The starting design is a 66-residue helical minibinder that lies against a helical face of its target, a bacterial phage-related protein, mainly through its second and third helices. All structures and effects on binding described here come from computation, and none has been measured.

Target sequence: MTNQRKLLYWEGSSKKDFKDFPIGVQKDMGVALFVVQLGGMPNSAKPWKGLGPGVYELVEDHRGDAFRAVYSVRIGDAVHVLHAFQKKSKSGIATPQPDVDLIEKRLKSVLARYGAGGRT

Starting design: MSKEQKKIIKFLKKNFSPKYFNEALKAVEKRGIVESFSEFIKQFLDLLEFIEGISMKEAYKKIESL

Predicted complex (target, then binder):
Amino acid sequence: MTNQRKLLYWEGSSKKDFKDFPIGVQKDMGVALFVVQLGGMPNSAKPWKGLGPGVYELVEDHRGDAFRAVYSVRIGDAVHVLHAFQKKSKSGIATPQPDVDLIEKRLKSVLARYGAGGRT
Amino acid sequence: MSKEQKKIIKFLKKNFSPKYFNEALKAVEKRGIVESFSEFIKQFLDLLEFIEGISMKEAYKKIESL
């Protein structure tokens, strides 16, 4: 089976939220997402625990602020960006629950669309 | 590498951090998915257009002036 570049999809408002990041962060994360589309693992990626296999977060620090882009590669020919957000400069603080909930909701939505013909 | 290709790489290195640019280049070499230098360059120029709104035509104009 030949490897093909995965298609990139943006869930909900994630594309708009990504575009609000500083330009340098957009460039760095954009190149990282290209690596993911090639089937690779960019150095800035960390596993996102608790949602099963194939969910990762890109981590970029910029002027003391932390930016995150959470994506899934669970669907083999796709990269789905589930959520892009800034994590405030709270050292060692877990991701805020609203962001966690949104990521889970959007992942469930993706999986529902790729189920064997779902109810709709 | 042609003089034109060197100018394109110079332009891209001005616009993307060396760490990430080199990481992507390595991934392309390892995976064999991108079939040519032109396709590799197109990916970065598409990304630049997405992020900064610079059209491919505008980017090549800037490259030519280097």

Residues belong to the binder unless marked as the target's. F16, Y20, A24, A27, V28, F44 and L47 cover a nonpolar strip formed by target G30, V31, F34 and V35. At one end, F50 rests against target W10, K15, F18 and K19, and E52 forms a salt bridge with target K27. At the other, R31 and I33 meet target L38. Hydrogen bonds link S17 to target D28, Y20 to target E60, E23 to the backbone of target N43, and Q43 to target R5. Each variant is compared with its parent, the best design so far.

## Variant 1

Changing F to Y at position 16, Y to E at position 20 and E to K at position 23 is predicted to weaken binding greatly. The variant cannot be placed reliably on the target, so its contacts are unknown. In the parent, F16 touches target K27 and V31, Y20 lies against target D28 and E60, and E23 meets target P42 and N43. A glutamate at position 20 may be repelled by those acidic neighbors, although any of the changes could contribute.

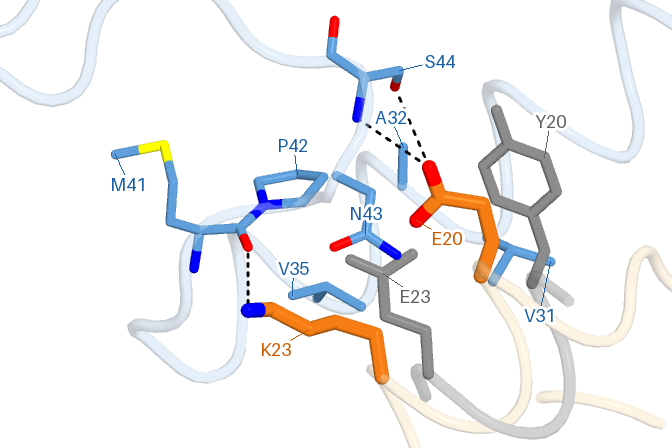
Y to E at position 20 and E to K at position 23 near target V31, P42 and N43, with old side chains gray, new ones orange and target residues blue. Here and below, any dashes link polar atoms that lie close in one sampled model; the text follows the consensus of the predictions, so the two can differ.

## Variant 2

With E to A at position 23 and E to Q at position 52, predicted affinity decreases sharply. A23 loses the hold on target P42 and N43 and only grazes target V35. Q52 still reaches target K27, but a hydrogen bond replaces the salt bridge. A27 and I33 also lose packing on target V35 and L38, respectively. One or both glutamates probably help secure the edges of the interface.

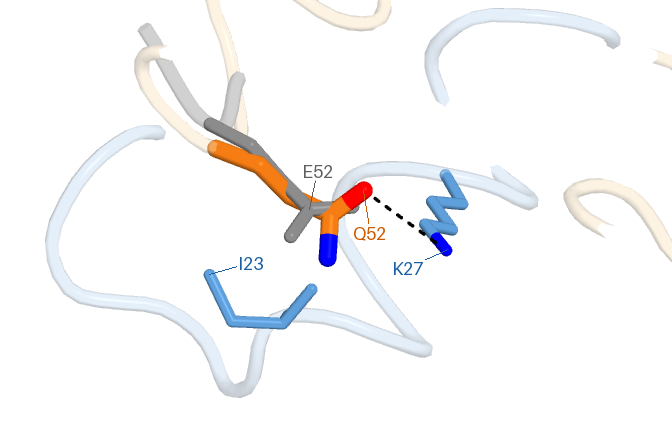
E to Q at position 52, beside target I23 and K27.

## Variant 3

The combination of F to L at position 21 and A to K at position 24 is computed to be highly unfavorable. No dependable bound arrangement emerges. In the parent, F21 only brushes target V31, whereas A24 sits directly against target F34. A long, charged lysine in that nonpolar spot is the likelier cause.

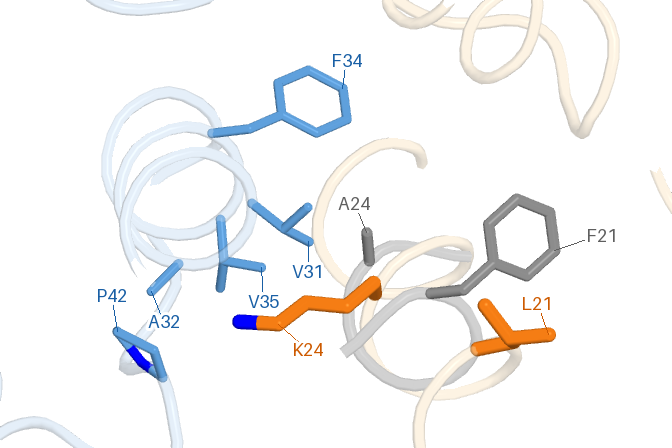
A to K at position 24 and F to L at position 21, overlaid on the parent's pose near target V31, F34 and V35.

## Variant 4

Predicted binding is weaker after changing N to E at position 15, Y to H at position 20 and A to L at position 27. E15 adds a salt bridge to target K27, and L27 reaches target L38 as well as V35. However, H20 lacks the hydrogen bond to target E60, while packing is lost between E23 and target N43 and between V28 and target F34. The losses appear to outweigh the gains.

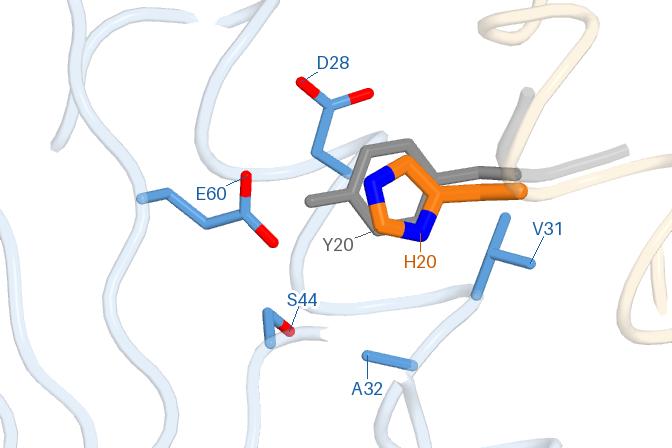
Y to H at position 20, with target D28, V31 and E60.

## Variant 5

Changing F to A at both positions 16 and 21 is expected to reduce affinity. A16 keeps contact with target V31 but not K27, and A21 makes no lasting contact. Among other shifts, L12 now meets target V31, F44 leaves it, and N15 loses its backbone hydrogen bond to target K27. The aromatic bulk may help seat this part of the binder.

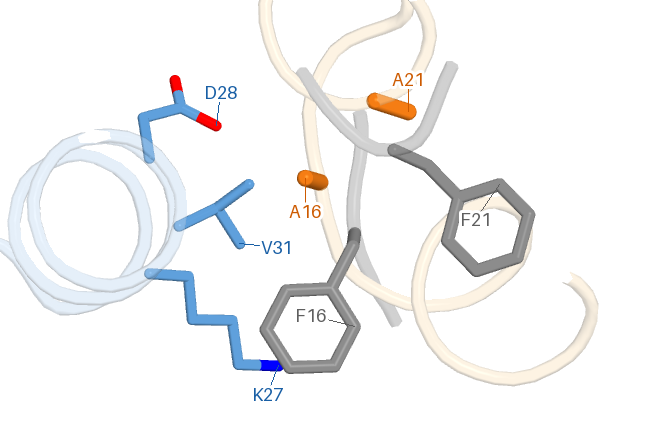
F to A at positions 16 and 21, near target K27, D28 and V31.

## Variant 6

With I to S at position 33 and L to A at position 47, predicted binding is much weaker. The variant's placement is too uncertain to assign contacts. In the parent, I33 touches target N3 and L38, and L47 covers target G30 and V31. Both changes remove nonpolar bulk, which plausibly leaves these surfaces poorly covered.

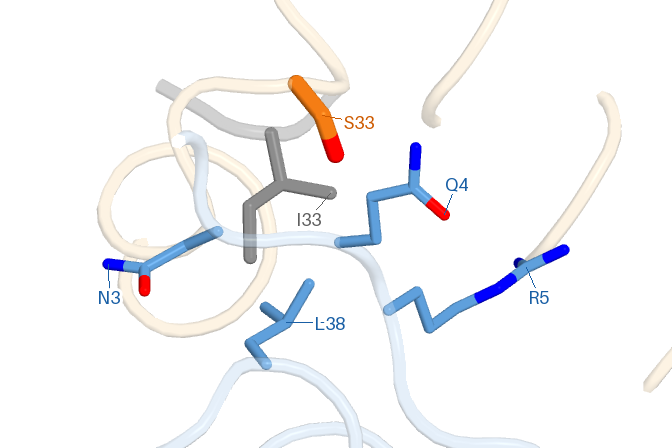
I to S at position 33, overlaid on the parent's pose near target N3, R5 and L38.

## Variant 7

Changing E to T at position 39 and F to M at position 44 is predicted to strengthen binding. Position 39 has no persistent target contact before or after. M44 keeps contact with target V31 but gives up target F34, and I33 parts from target L38. A flexible methionine may fit more easily, but the contacts do not explain the gain. Both changes are carried forward.

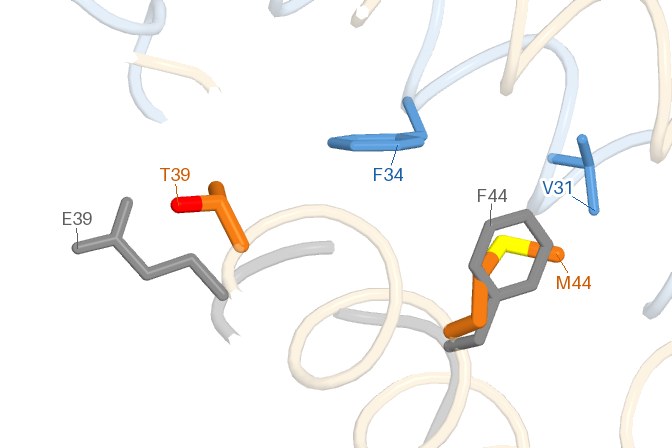
F to M at position 44 and E to T at position 39, with target V31 and F34.

## Variant 8

Predicted affinity decreases steeply with N to E at position 15, A to I at position 27 and F to L at position 50. L50 stays on target K19 but loses target W10, K15 and F18. I27 meets target L38 in place of V35, while E23, V28 and R31 all lose packing. New salt bridges, from E15 to target K27 and from binder K19 to target E60, apparently cannot compensate.

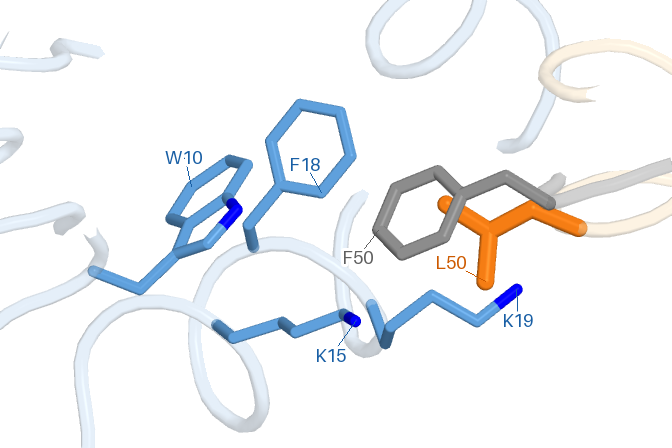
F to L at position 50, with target W10, K15, F18 and K19.

## Variant 9

N to E at position 15 and F to L at position 50, with A27 left in place, are together computed to be unfavorable. E15 again pairs with target K27, while L50 retains only the backbone hydrogen bond to target K19. Leucine probably cannot match the broad surface of the phenyl ring. The milder loss than in variant 8 suggests that I27 carries a cost in that setting.

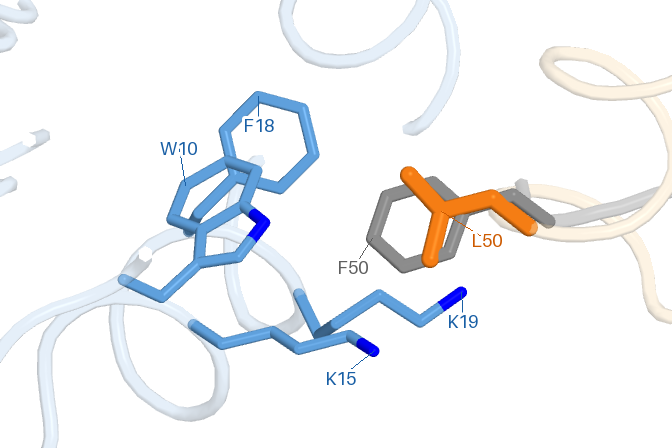
F to L at position 50, beside target W10, K15, F18 and K19.

## Variant 10

With Y to P at position 20, A to I at position 27 and I to T at position 51, predicted affinity increases. P20 stays against target D28 and V31 without bonding to target E60, so that bond appears dispensable. Proline may also suit this position near the start of helix 2. I27 spans target V35 and L38, and T51 keeps target Q26 and K27 while releasing target K19 and I23.

Elsewhere, F40 and M44 engage target F34 as A24 leaves it, and Q43 gains a hydrogen bond to target Q37. No single change can be credited, and the contrast with variant 8 suggests that the value of I27 depends on the surrounding sequence. This variant becomes the parent.

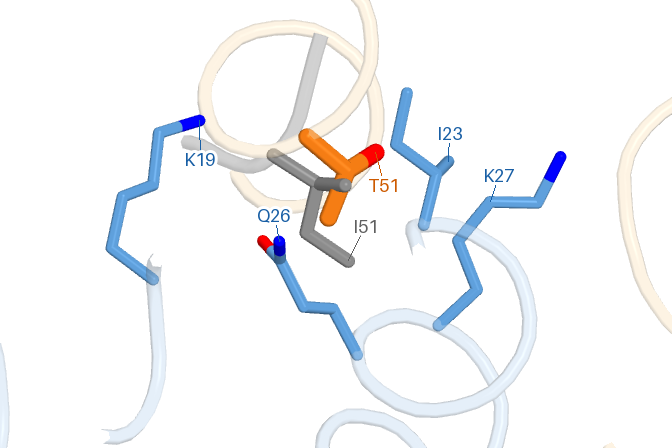
I to T at position 51, with target K19, I23, Q26 and K27.

## Variant 11

Changing F to L at position 21 and L to V at position 47 is expected to reduce affinity greatly. Position 21 still only skims target V31. L47 reaches target K27, G30 and V31, whereas V47 touches G30 alone, and Q43 loses its bond to target Q37. Valine is shorter and less suited to a helix, which may explain the loss, though F21 could also support the binder's fold.

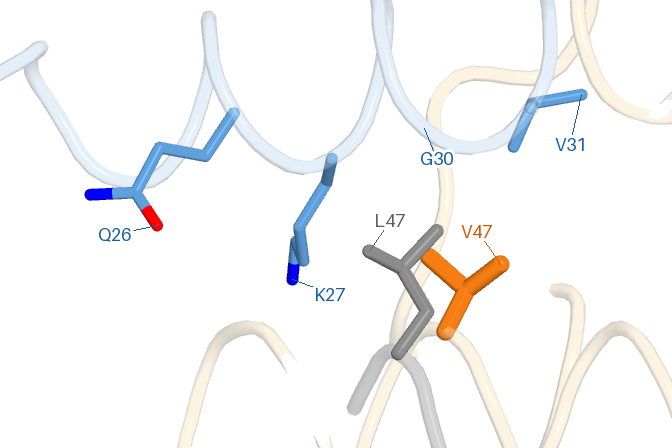
L to V at position 47, near target K27, G30 and V31.

## Variant 12

Predicted binding is stronger with S to A at position 36 and E to D at position 64. Neither position holds a target contact before or after, and L47 loses its contact with target V31, so the interface offers no clear explanation. Alanine may act indirectly by stabilizing helix 3. Both changes are kept.

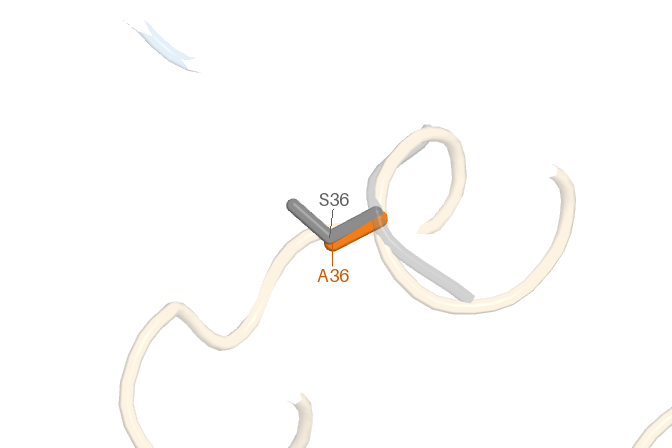
S to A at position 36, with no target residue near enough to show.

## Variant 13

Pairing L to V at position 47 with F to L at position 50 is predicted to weaken binding severely. V47 loses target G30, and L50 loses target K15 and F18 along with the backbone hydrogen bond to target K19. P20, T51 and E52 also shed contacts. Shrinking side chains on adjacent turns of helix 3 seems to loosen the surrounding interface.

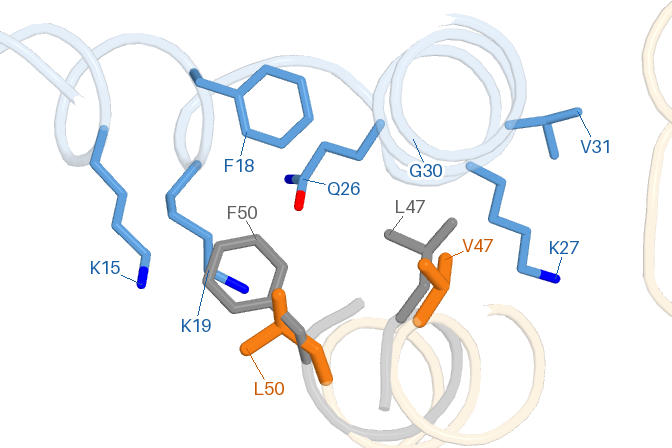
F to L at position 50 and L to V at position 47, with target F18, K19, K27 and G30.

## Variant 14

Changing S to V at position 17, E to D at position 23 and V to I at position 28 is computed to be strongly unfavorable. V17 touches target D28 but has no hydroxyl to bond with it. The shorter D23 still hydrogen-bonds to target N43 but no longer lies against it or target P42. I28 stays on target F34, which gains T39 and loses M44 as a partner. Disturbed polar contacts are a plausible cause, though crowding by I28 is also possible.

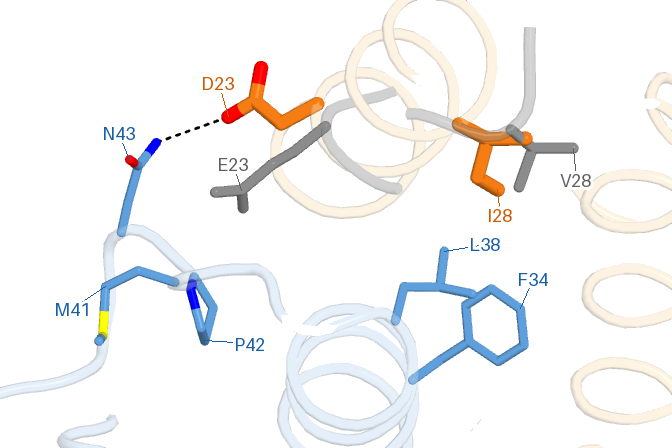
E to D at position 23 and V to I at position 28, with target F34, P42 and N43.

## Variant 15

With T to V at position 39 and F to L at position 50, predicted affinity decreases. V39 touches target R5, as T39 does in the current parent. L50 again misses target K15 and F18, and E52 leaves target I23. The missing aromatic ring is the likelier cause, consistent with every variant containing L50.

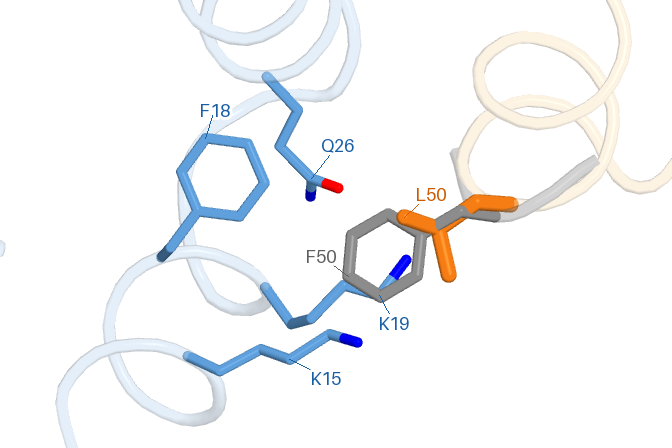
F to L at position 50, near target K15, F18, K19 and Q26.

## Variant 16

Changing N to E at position 15 and K to S at position 42 leaves predicted affinity essentially unchanged. E15 keeps the backbone hydrogen bond to target K27 and forms no salt bridge here, while position 42 has no sustained target contact in either form. This suggests that E15 is not the main source of the losses in variants 4, 8 and 9. The parent is retained.

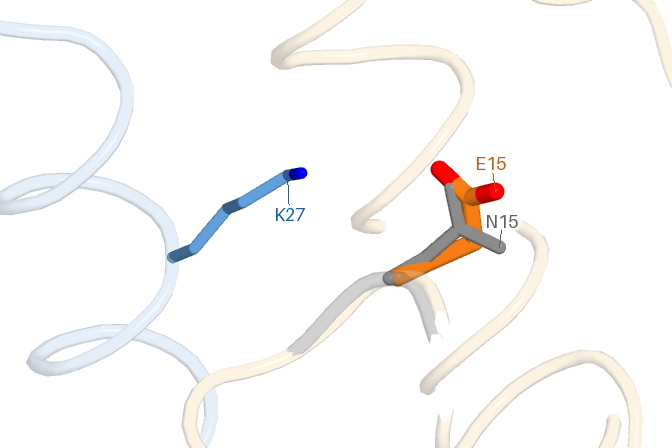
N to E at position 15, beside target K27.

## The resulting design

Variant 12 is the best design overall, with a confidently modelled interface and much stronger predicted binding than the start. It carries P20, I27, A36, T39, M44, T51 and D64.

Final sequence: MSKEQKKIIKFLKKNFSPKPFNEALKIVEKRGIVEAFSTFIKQMLDLLEFTEGISMKEAYKKIDSL

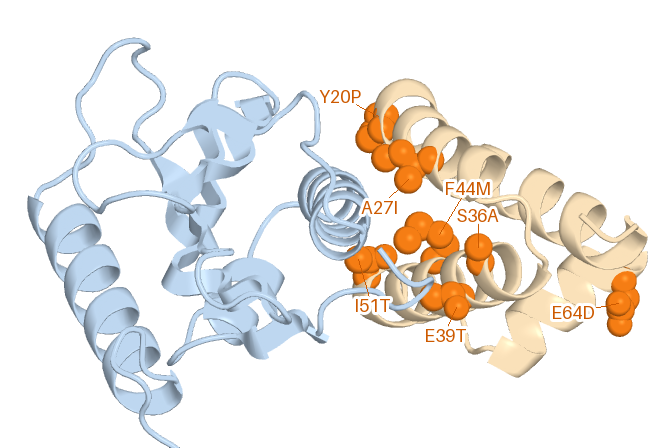
The whole final complex, with the target pale blue, the binder pale orange and side chains that differ from the start as orange spheres.

The predictions favor nonpolar cover along the target helix from K27 to L38. F16, P20 and M44 meet target V31, while V28, F40 and M44 gather around target F34 and I27 spans target V35 and L38. They also favor leucine at position 47, over target G30, and an aromatic ring at position 50, against target K15, F18 and K19. Around this core, the favored polar groups are a small hydroxyl at position 17 for target D28, glutamine at position 43 for target R5 and Q37, and glutamates at positions 23 and 52 for target N43 and K27, respectively.

Because the changes come in groups, advice on single positions remains an inference. The predictions argue against smaller side chains at positions 21, 47 and 50, an acid at position 20, a long charged residue at position 24, and replacement of E23. An added salt bridge at the rim is not expected to make up for lost nonpolar packing.